# Replacements in a minibinder against an MBL fold metallo-hydrolase

The target was an MBL fold metallo-hydrolase from Bacteria candidate phyla.

Target sequence: MKILPIAFDSLGVRSMATYVETKDIRIFIDPGVSVSPDRYSLPPHRIELDRHQEMCKAIKHWVSVSDIIIITHYHYDHHNPDEQDMYDAKDIFLKHPREFINQSQKQRAAALLSMIESCAKTINIADGQTFTFGNTRVIFSEPVFHGLSARLGYVIEVFIEDNNKFVFTSDVQGPLNDEAVNFIIDKAPDEIIIDGPATYLLGSHYKKNDINLAIENLGKIISNTPVKKFVVDHHLLRDLNWRDYITGLGEIRQGVSVCSAAVYLGKTEEIFEARRKELYKGISCE

Starting minibinder sequence: MSKKKIRRYRVKFIFYDGSSKTFEVDATSYQVSIFKAYRLYKREFGKTLDYDEVVDIDITPLGPR

The predicted pose of the binder on its target:
Amino acid sequence: MKILPIAFDSLGVRSMATYVETKDIRIFIDPGVSVSPDRYSLPPHRIELDRHQEMCKAIKHWVSVSDIIIITHYHYDHHNPDEQDMYDAKDIFLKHPREFINQSQKQRAAALLSMIESCAKTINIADGQTFTFGNTRVIFSEPVFHGLSARLGYVIEVFIEDNNKFVFTSDVQGPLNDEAVNFIIDKAPDEIIIDGPATYLLGSHYKKNDINLAIENLGKIISNTPVKKFVVDHHLLRDLNWRDYITGLGEIRQGVSVCSAAVYLGKTEEIFEARRKELYKGISCE
Amino acid sequence: MSKKKIRRYRVKFIFYDGSSKTFEVDATSYQVSIFKAYRLYKREFGKTLDYDEVVDIDITPLGPR
Repeated sequence: MKILPIAFDSLGVRSMATYVETKDIRIFIDPGVSVSPDRYSLPPHRIELDRHQEMCKAIKHWVSVSDIIIITHYHYDHHNPDEQDMYDAKDIFLKHPREFINQSQKQRAAALLSMIESCAKTINIADGQTFTFGNTRVIFSEPVFHGLSARLGYVIEVFIEDNNKFVFTSDVQGPLNDEAVNFIIDKAPDEIIIDGPATYLLGSHYKKNDINLAIENLGKIISNTPVKKFVVDHHLLRDLNWRDYITGLGEIRQGVSVCSAAVYLGKTEEIFEARRKELYKGISCE
Repeated sequence: MSKKKIRRYRVKFIFYDGSSKTFEVDATSYQVSIFKAYRLYKREFGKTLDYDEVVDIDITPLGPR
């Protein structure tokens, strides 16, 4: 199994866009990318805008060589409503567009379906379902909260198995609920890409106990699975001090590697949103 | 975007306090529509929108693609 992070917060943009290849199938998960219009009362820096354009092109390229597209929820950093031809002749697997979904995402899902229904090869509801492609198995979780509650809606987690076991969590922001944790532990992955807690919102919409629960759950996943590559990114990488929250996770069990998507790729971490002040001052962002 | 077609969008910011603010903008993409609506907020209210207070954004295209 080849697992290729395409666009992530550690790569300079808001995304979890991931390409996965087995002997049987080529899969693109969450082909969206965005840039926050405001951080520290500052608009996006030119470097962020240029990276966004670069990542849009990279996503289009890797989608063009994929057989299937998975959309785990309808936030704009996880799906692309602007590019109809991106979906041409693809088998599309979607978070349920009408159930376990907040009103805003329900409207986005309806708009996406209207755009792609005439050009997609197939459109499939993924929630809680299993699909088999030769020796490759793809299993979707039941809907789980996007963070603390249903306010941000629901996501589905993705399990992909050939000779290797991989979990992609989507926007679990932690995770913060037992259903999200239990799916991961039950699937016993060798590699995981996980959305970390939104620590940059601590003191506004997140309490210290919420962050502590998320970190406890990350540790529980490491303790109760054979995971070797533990890629934590997305919401967590919006905090300059993100490593301080996960100190000690790499020591819970011998043979686990805890890193960002950028480090997993052997690249320099480029957390441009978290460093937006420094970008405007001309200070190097590493 | 491979083609830079301008489209009318309705952009509604939804805040954690349950309030919302709505703008109409012409943009080449959903991402550009957010940037333009954000700038209109600053112009209308004389202060920067605190994006951390935005819980969701509803973007509705107002015409054919």

All structures and binding effects described here were predicted by computation, and none was measured.

Variant 1. In the presence of p.Met1Gly, predicted binding appeared essentially unaffected. Neither methionine nor glycine made a lasting target contact from the binder's N-terminal loop, which probably explained the indifference. The starting design remained the parent.

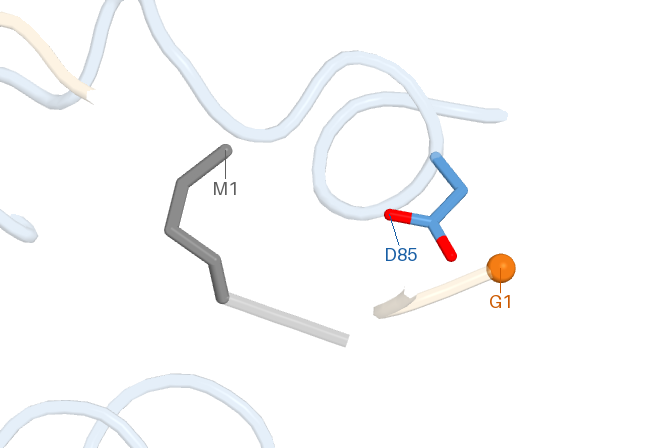
The p.Met1Gly site near target Asp85, with the old binder overlaid on the new pose, the old side chain gray, the new residue orange and the target's blue. In every panel, a dashed line is a polar contact in that particular model; the text counts only contacts that most of the models share.

Variant 2. The replacement p.Ser29Tyr impaired predicted binding and was dropped. In this binder loop, serine had only grazed target Asp82, whereas tyrosine lay against Asp82 and Glu83 and hydrogen-bonded to Asn80 and Glu83. Elsewhere, however, the binder lost packing against target Arg151 and Ser41, suggesting that accommodating the ring disturbed the wider fit.

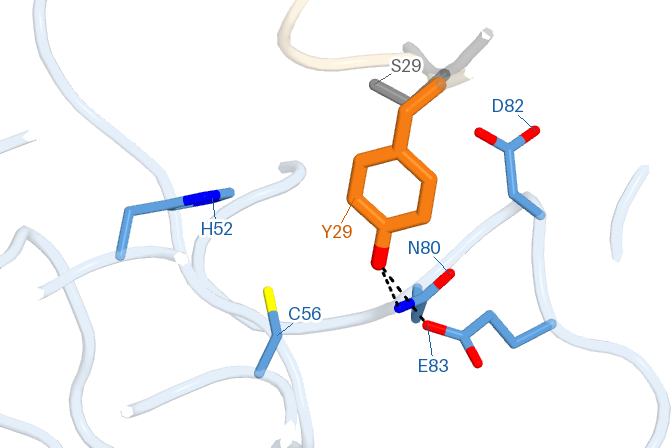
The p.Ser29Tyr site with target Asn80, Asp82 and Glu83.

Variant 3. Modelled binding under p.Tyr30Glu/p.Ile57Met was severely impaired. In the binder's first helix, Tyr30 had rested against target Tyr76, Pro81 and Asp82, while the backbone of its third-strand Ile57 had hydrogen-bonded to target Arg108. The variant could not be placed reliably and was discarded. Repulsion between glutamate and target Asp82 was a plausible but untested cause.

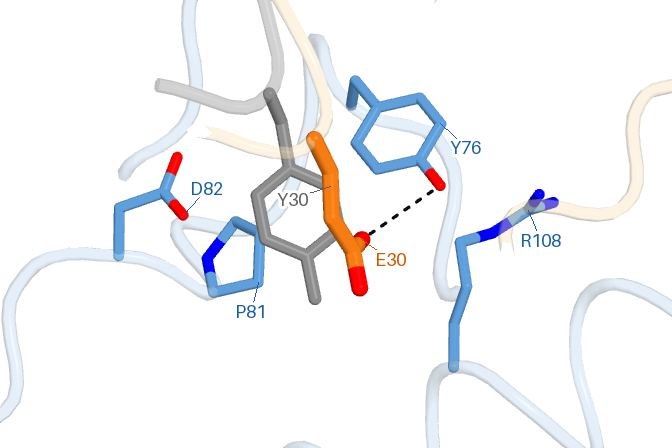
The p.Tyr30Glu site with target Tyr76, Pro81, Asp82 and Arg108.

Variant 4. Within the binder, the p.Val55Leu change increased predicted affinity, and this variant became the parent. Both side chains reached from the third strand to target Arg151 and Leu152, and binder Tyr16 ceased packing against Arg151, so the contacts alone did not explain the gain. The longer leucine may have fitted this partly nonpolar patch more snugly.

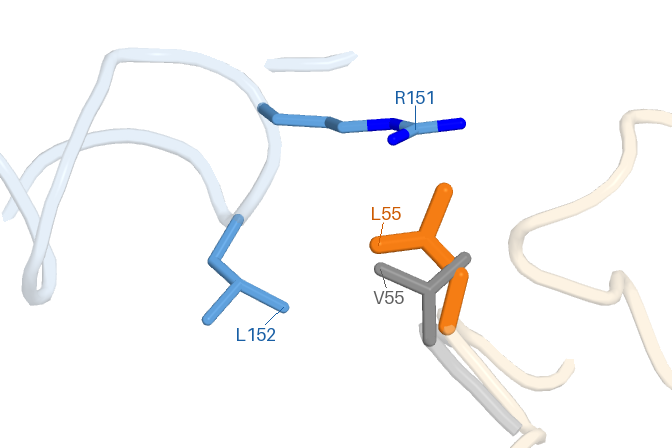
The p.Val55Leu site with target Arg151 and Leu152.

Variant 5. Under p.Tyr30Met/p.Asp52Tyr, the interface was predicted to become much weaker, so the parent was kept. Methionine retained the backbone hydrogen bond to target Asp82 but no longer packed against it. Binder loop residue Asp52 had touched target Leu201 and bonded through its backbone to His205, whereas tyrosine found no stable partner. Either loss could have contributed.

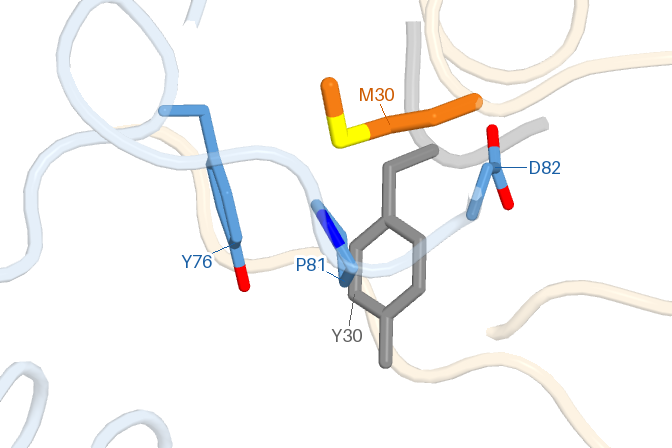
The p.Tyr30Met site with target Tyr76, Pro81 and Asp82.

Variant 6. With p.Tyr38Ile/p.Ile57Asp, computed binding appeared greatly diminished, and neither replacement was kept. Binder Tyr38, in the first helix, had covered target Pro37 and Asp38 and hydrogen-bonded to the latter; isoleucine reached only Pro37. Binder Asp57 preserved the backbone bond to target Arg108, but neighbouring residues lost hydrogen bonds to target Asn102 and Ser104. A run of aspartates may have unsettled the strand, though the two effects could not be separated.

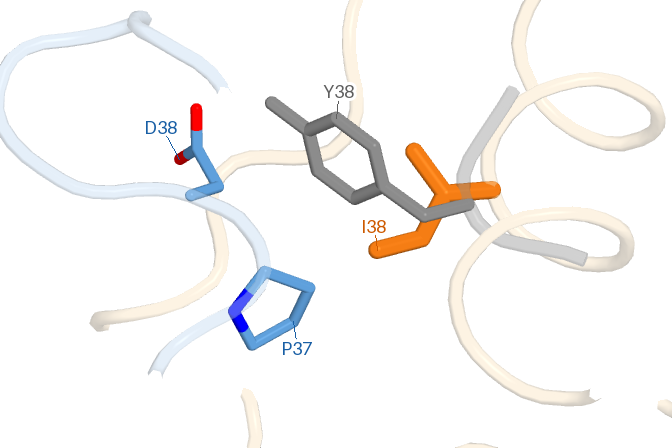
The p.Tyr38Ile site with target Pro37 and Asp38.

Variant 7. The pair p.Tyr30Trp/p.Asp58Ile scarcely moved predicted binding, and the parent stayed. Tryptophan kept the tyrosine's contacts and also reached target Ser34. On the binder's third strand, isoleucine still touched target Ser104 but gave up the aspartate's hydrogen bond to it. Both replacements may have been tolerated, or their effects may have cancelled.

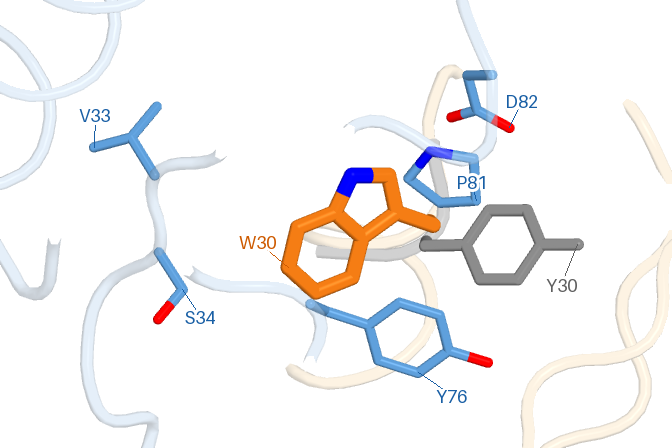
The p.Tyr30Trp site with target Ser34, Tyr76, Pro81 and Asp82.

Variant 8. Predicted binding under p.Glu53Asn was preserved, leaving the parent in place. The binder's loop glutamate had hydrogen-bonded to target His205, which the shorter asparagine only brushed. That bond apparently contributed little, as is common where water competes for polar groups.

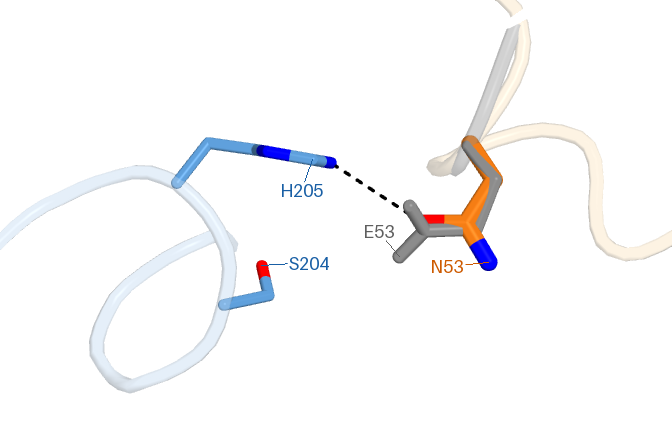
The p.Glu53Asn site with target Ser204 and His205.

Variant 9. The p.Phe35Leu/p.Glu53Asp change did not appreciably alter computed affinity and was not carried forward. Binder Phe35, in the first helix, had contacted target Val35, Pro37, Pro44 and Leu49; leucine kept only the prolines. Aspartate lost the glutamate's bond to target His205. A smaller hydrophobic residue seemed adequate, although new hydrogen bonds from binder Tyr9 and Tyr51 may have compensated.

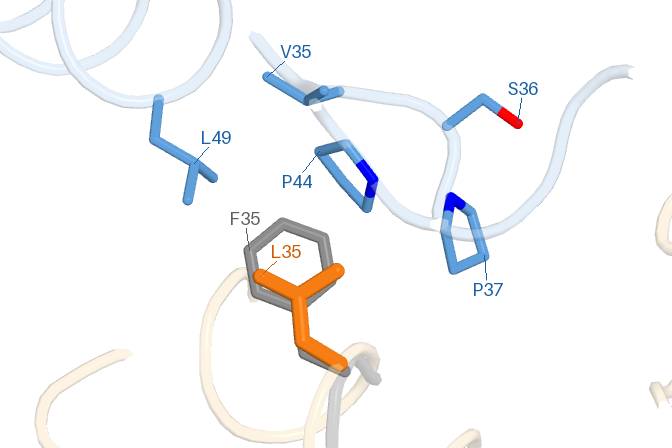
The p.Phe35Leu site with target Val35, Pro37, Pro44 and Leu49.

Variant 10. Under p.Tyr9Asn/p.Ile34Tyr, the modelled interface became much weaker, and the parent was retained. Asparagine removed a marginal contact between the binder's first strand and target Asp82. In the helix, tyrosine met target Pro37 as isoleucine had, but packing against target Ser34, Val35 and Leu201 was lost elsewhere. The bulkier ring may have displaced the helix, or losing Tyr9 may have disturbed the binder's fold.

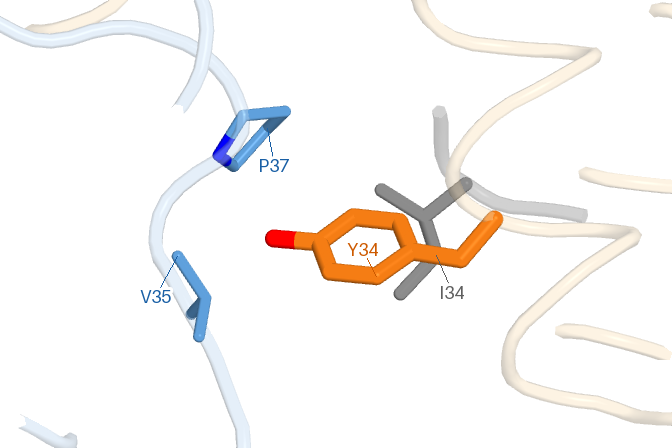
The p.Ile34Tyr site with target Val35 and Pro37.

Variant 11. In the presence of p.Tyr30Asn/p.Phe35Ala, predicted binding appeared sharply diminished, and the pair was discarded. The original rings had rested on separate target patches, around Tyr76 and Pro37 respectively. No trustworthy bound arrangement emerged, so the new contacts were unknown. Removing both rings probably left the helix too little packing surface.

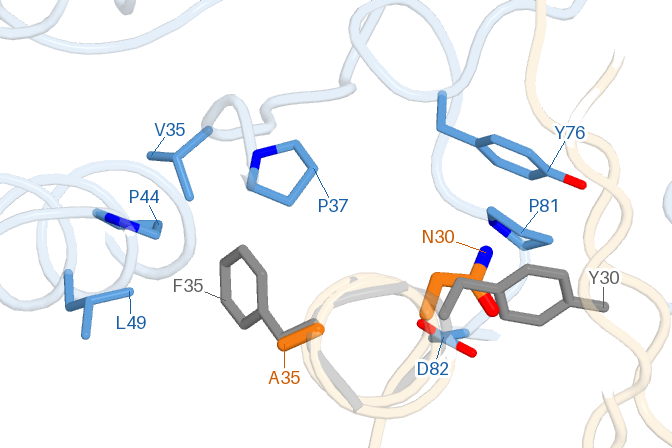
The p.Tyr30Asn/p.Phe35Ala sites with target Val35, Pro37, Tyr76 and Asp82.

Variant 12. The pair p.Ile34Arg/p.Leu55Ala badly impaired modelled binding and was set aside. Arginine exchanged the isoleucine's packing against target Pro37 for a hydrogen bond to the backbone of target Val35. Alanine lost target Arg151 and hardly reached Leu152. Reduced nonpolar contact at either site could have accounted for the decline.

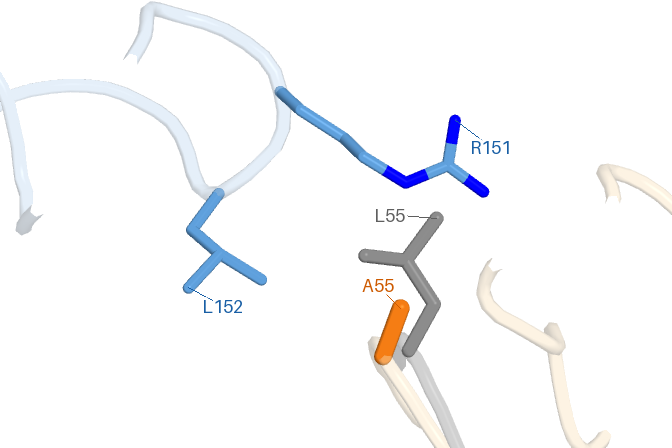
The p.Leu55Ala site with target Arg151 and Leu152.

Variant 13. Computed binding under p.Asp56Leu was severely impaired, so the parent stood. From the binder's third strand, aspartate had formed a salt bridge with target Arg108, hydrogen-bonded to Asn102 and touched Ser104. Leucine kept only the Ser104 contact. The missing charge pair seemed the likelier cause, since variant 7 had lost the Asn102 bond without an overall penalty.

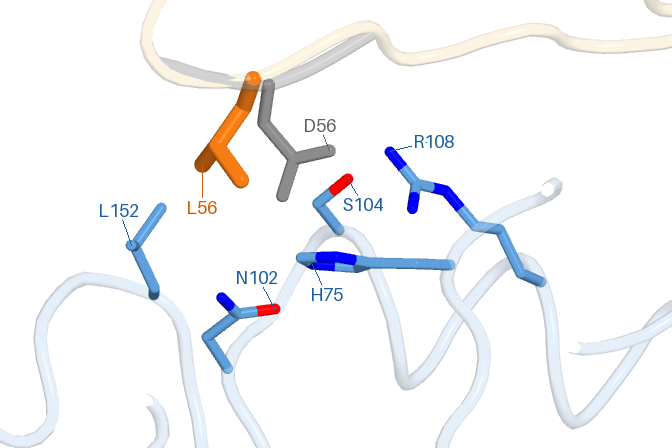
The p.Asp56Leu site with target Asn102, Ser104 and Arg108.

Variant 14. Within the binder, the p.Asp52Phe change greatly decreased predicted affinity and was not kept. Phenylalanine preserved the aspartate's contacts with target Leu201 and His205 and added Tyr200, so local contacts did not explain the result. Elsewhere some contacts formed, while binder Phe35 lost target Val35 and binder Asp56 lost target Asn102. Together with variant 5, this suggested that the loop accommodated an aromatic residue poorly here.

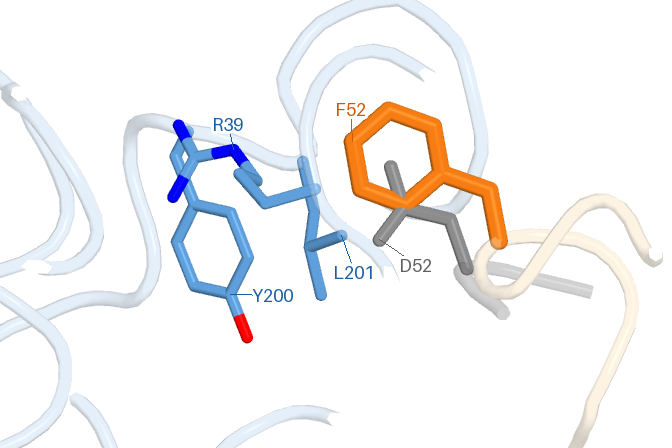
The p.Asp52Phe site with target Arg39, Tyr200 and Leu201.

Variant 15. Under p.Tyr16Trp/p.Tyr30His, the interface was predicted to become stronger, and both replacements were kept. Binder loop residue Tyr16 had touched target His205 and bonded through its backbone to Arg151. Tryptophan retained these contacts, spread onto target Arg151 and Leu152, and hydrogen-bonded to His205. Binder His30 preserved the tyrosine's contacts and added a hydrogen bond to target Asp82. Rings that both pack and donate hydrogen bonds seemed to suit these sites, though neither replacement was tested alone.

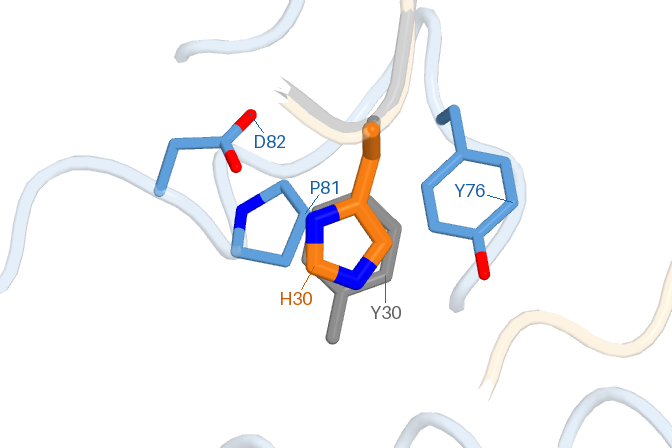
The p.Tyr30His site with target Tyr76, Pro81 and Asp82.

The best design overall was variant 15, carrying p.Tyr16Trp/p.Tyr30His/p.Val55Leu. Its predicted binding was far better than that of the starting design, and its interface was modelled with confidence.

Final sequence: MSKKKIRRYRVKFIFWDGSSKTFEVDATSHQVSIFKAYRLYKREFGKTLDYDEVLDIDITPLGPR

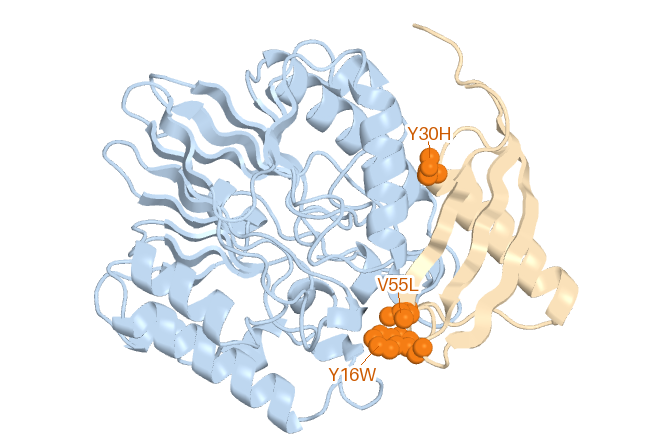
The whole final complex, with the target pale blue, the binder pale orange and the side chains that differ from the start as orange spheres.

Overall, the predictions favored a binder that engaged this target through its first helix, third strand and loops. At binder position 30 they favored an aromatic ring against target Tyr76, Pro81 and Asp82, with histidine in the best design. Binder Ile34, Phe35 and Tyr38 supplied hydrophobic cover around target Pro37, and leucine seemed tolerable at position 35. Target Arg151 and Leu152 were best served by leucine at binder position 55, accompanied by tryptophan at 16. Aspartate was preferred at binder position 56, opposite target Arg108, and at binder position 52, while positions 1 and 53 were permissive.

The clearest things to avoid in the binder, according to the predictions, were a hydrophobic replacement of Asp56, an aromatic ring at 52 and, less severely, tyrosine at 29. Nonaromatic residues at 30 and larger residues at 34 also fared badly, though only ever in pairs. Extra local contacts did not ensure better predicted binding when others were lost across the interface.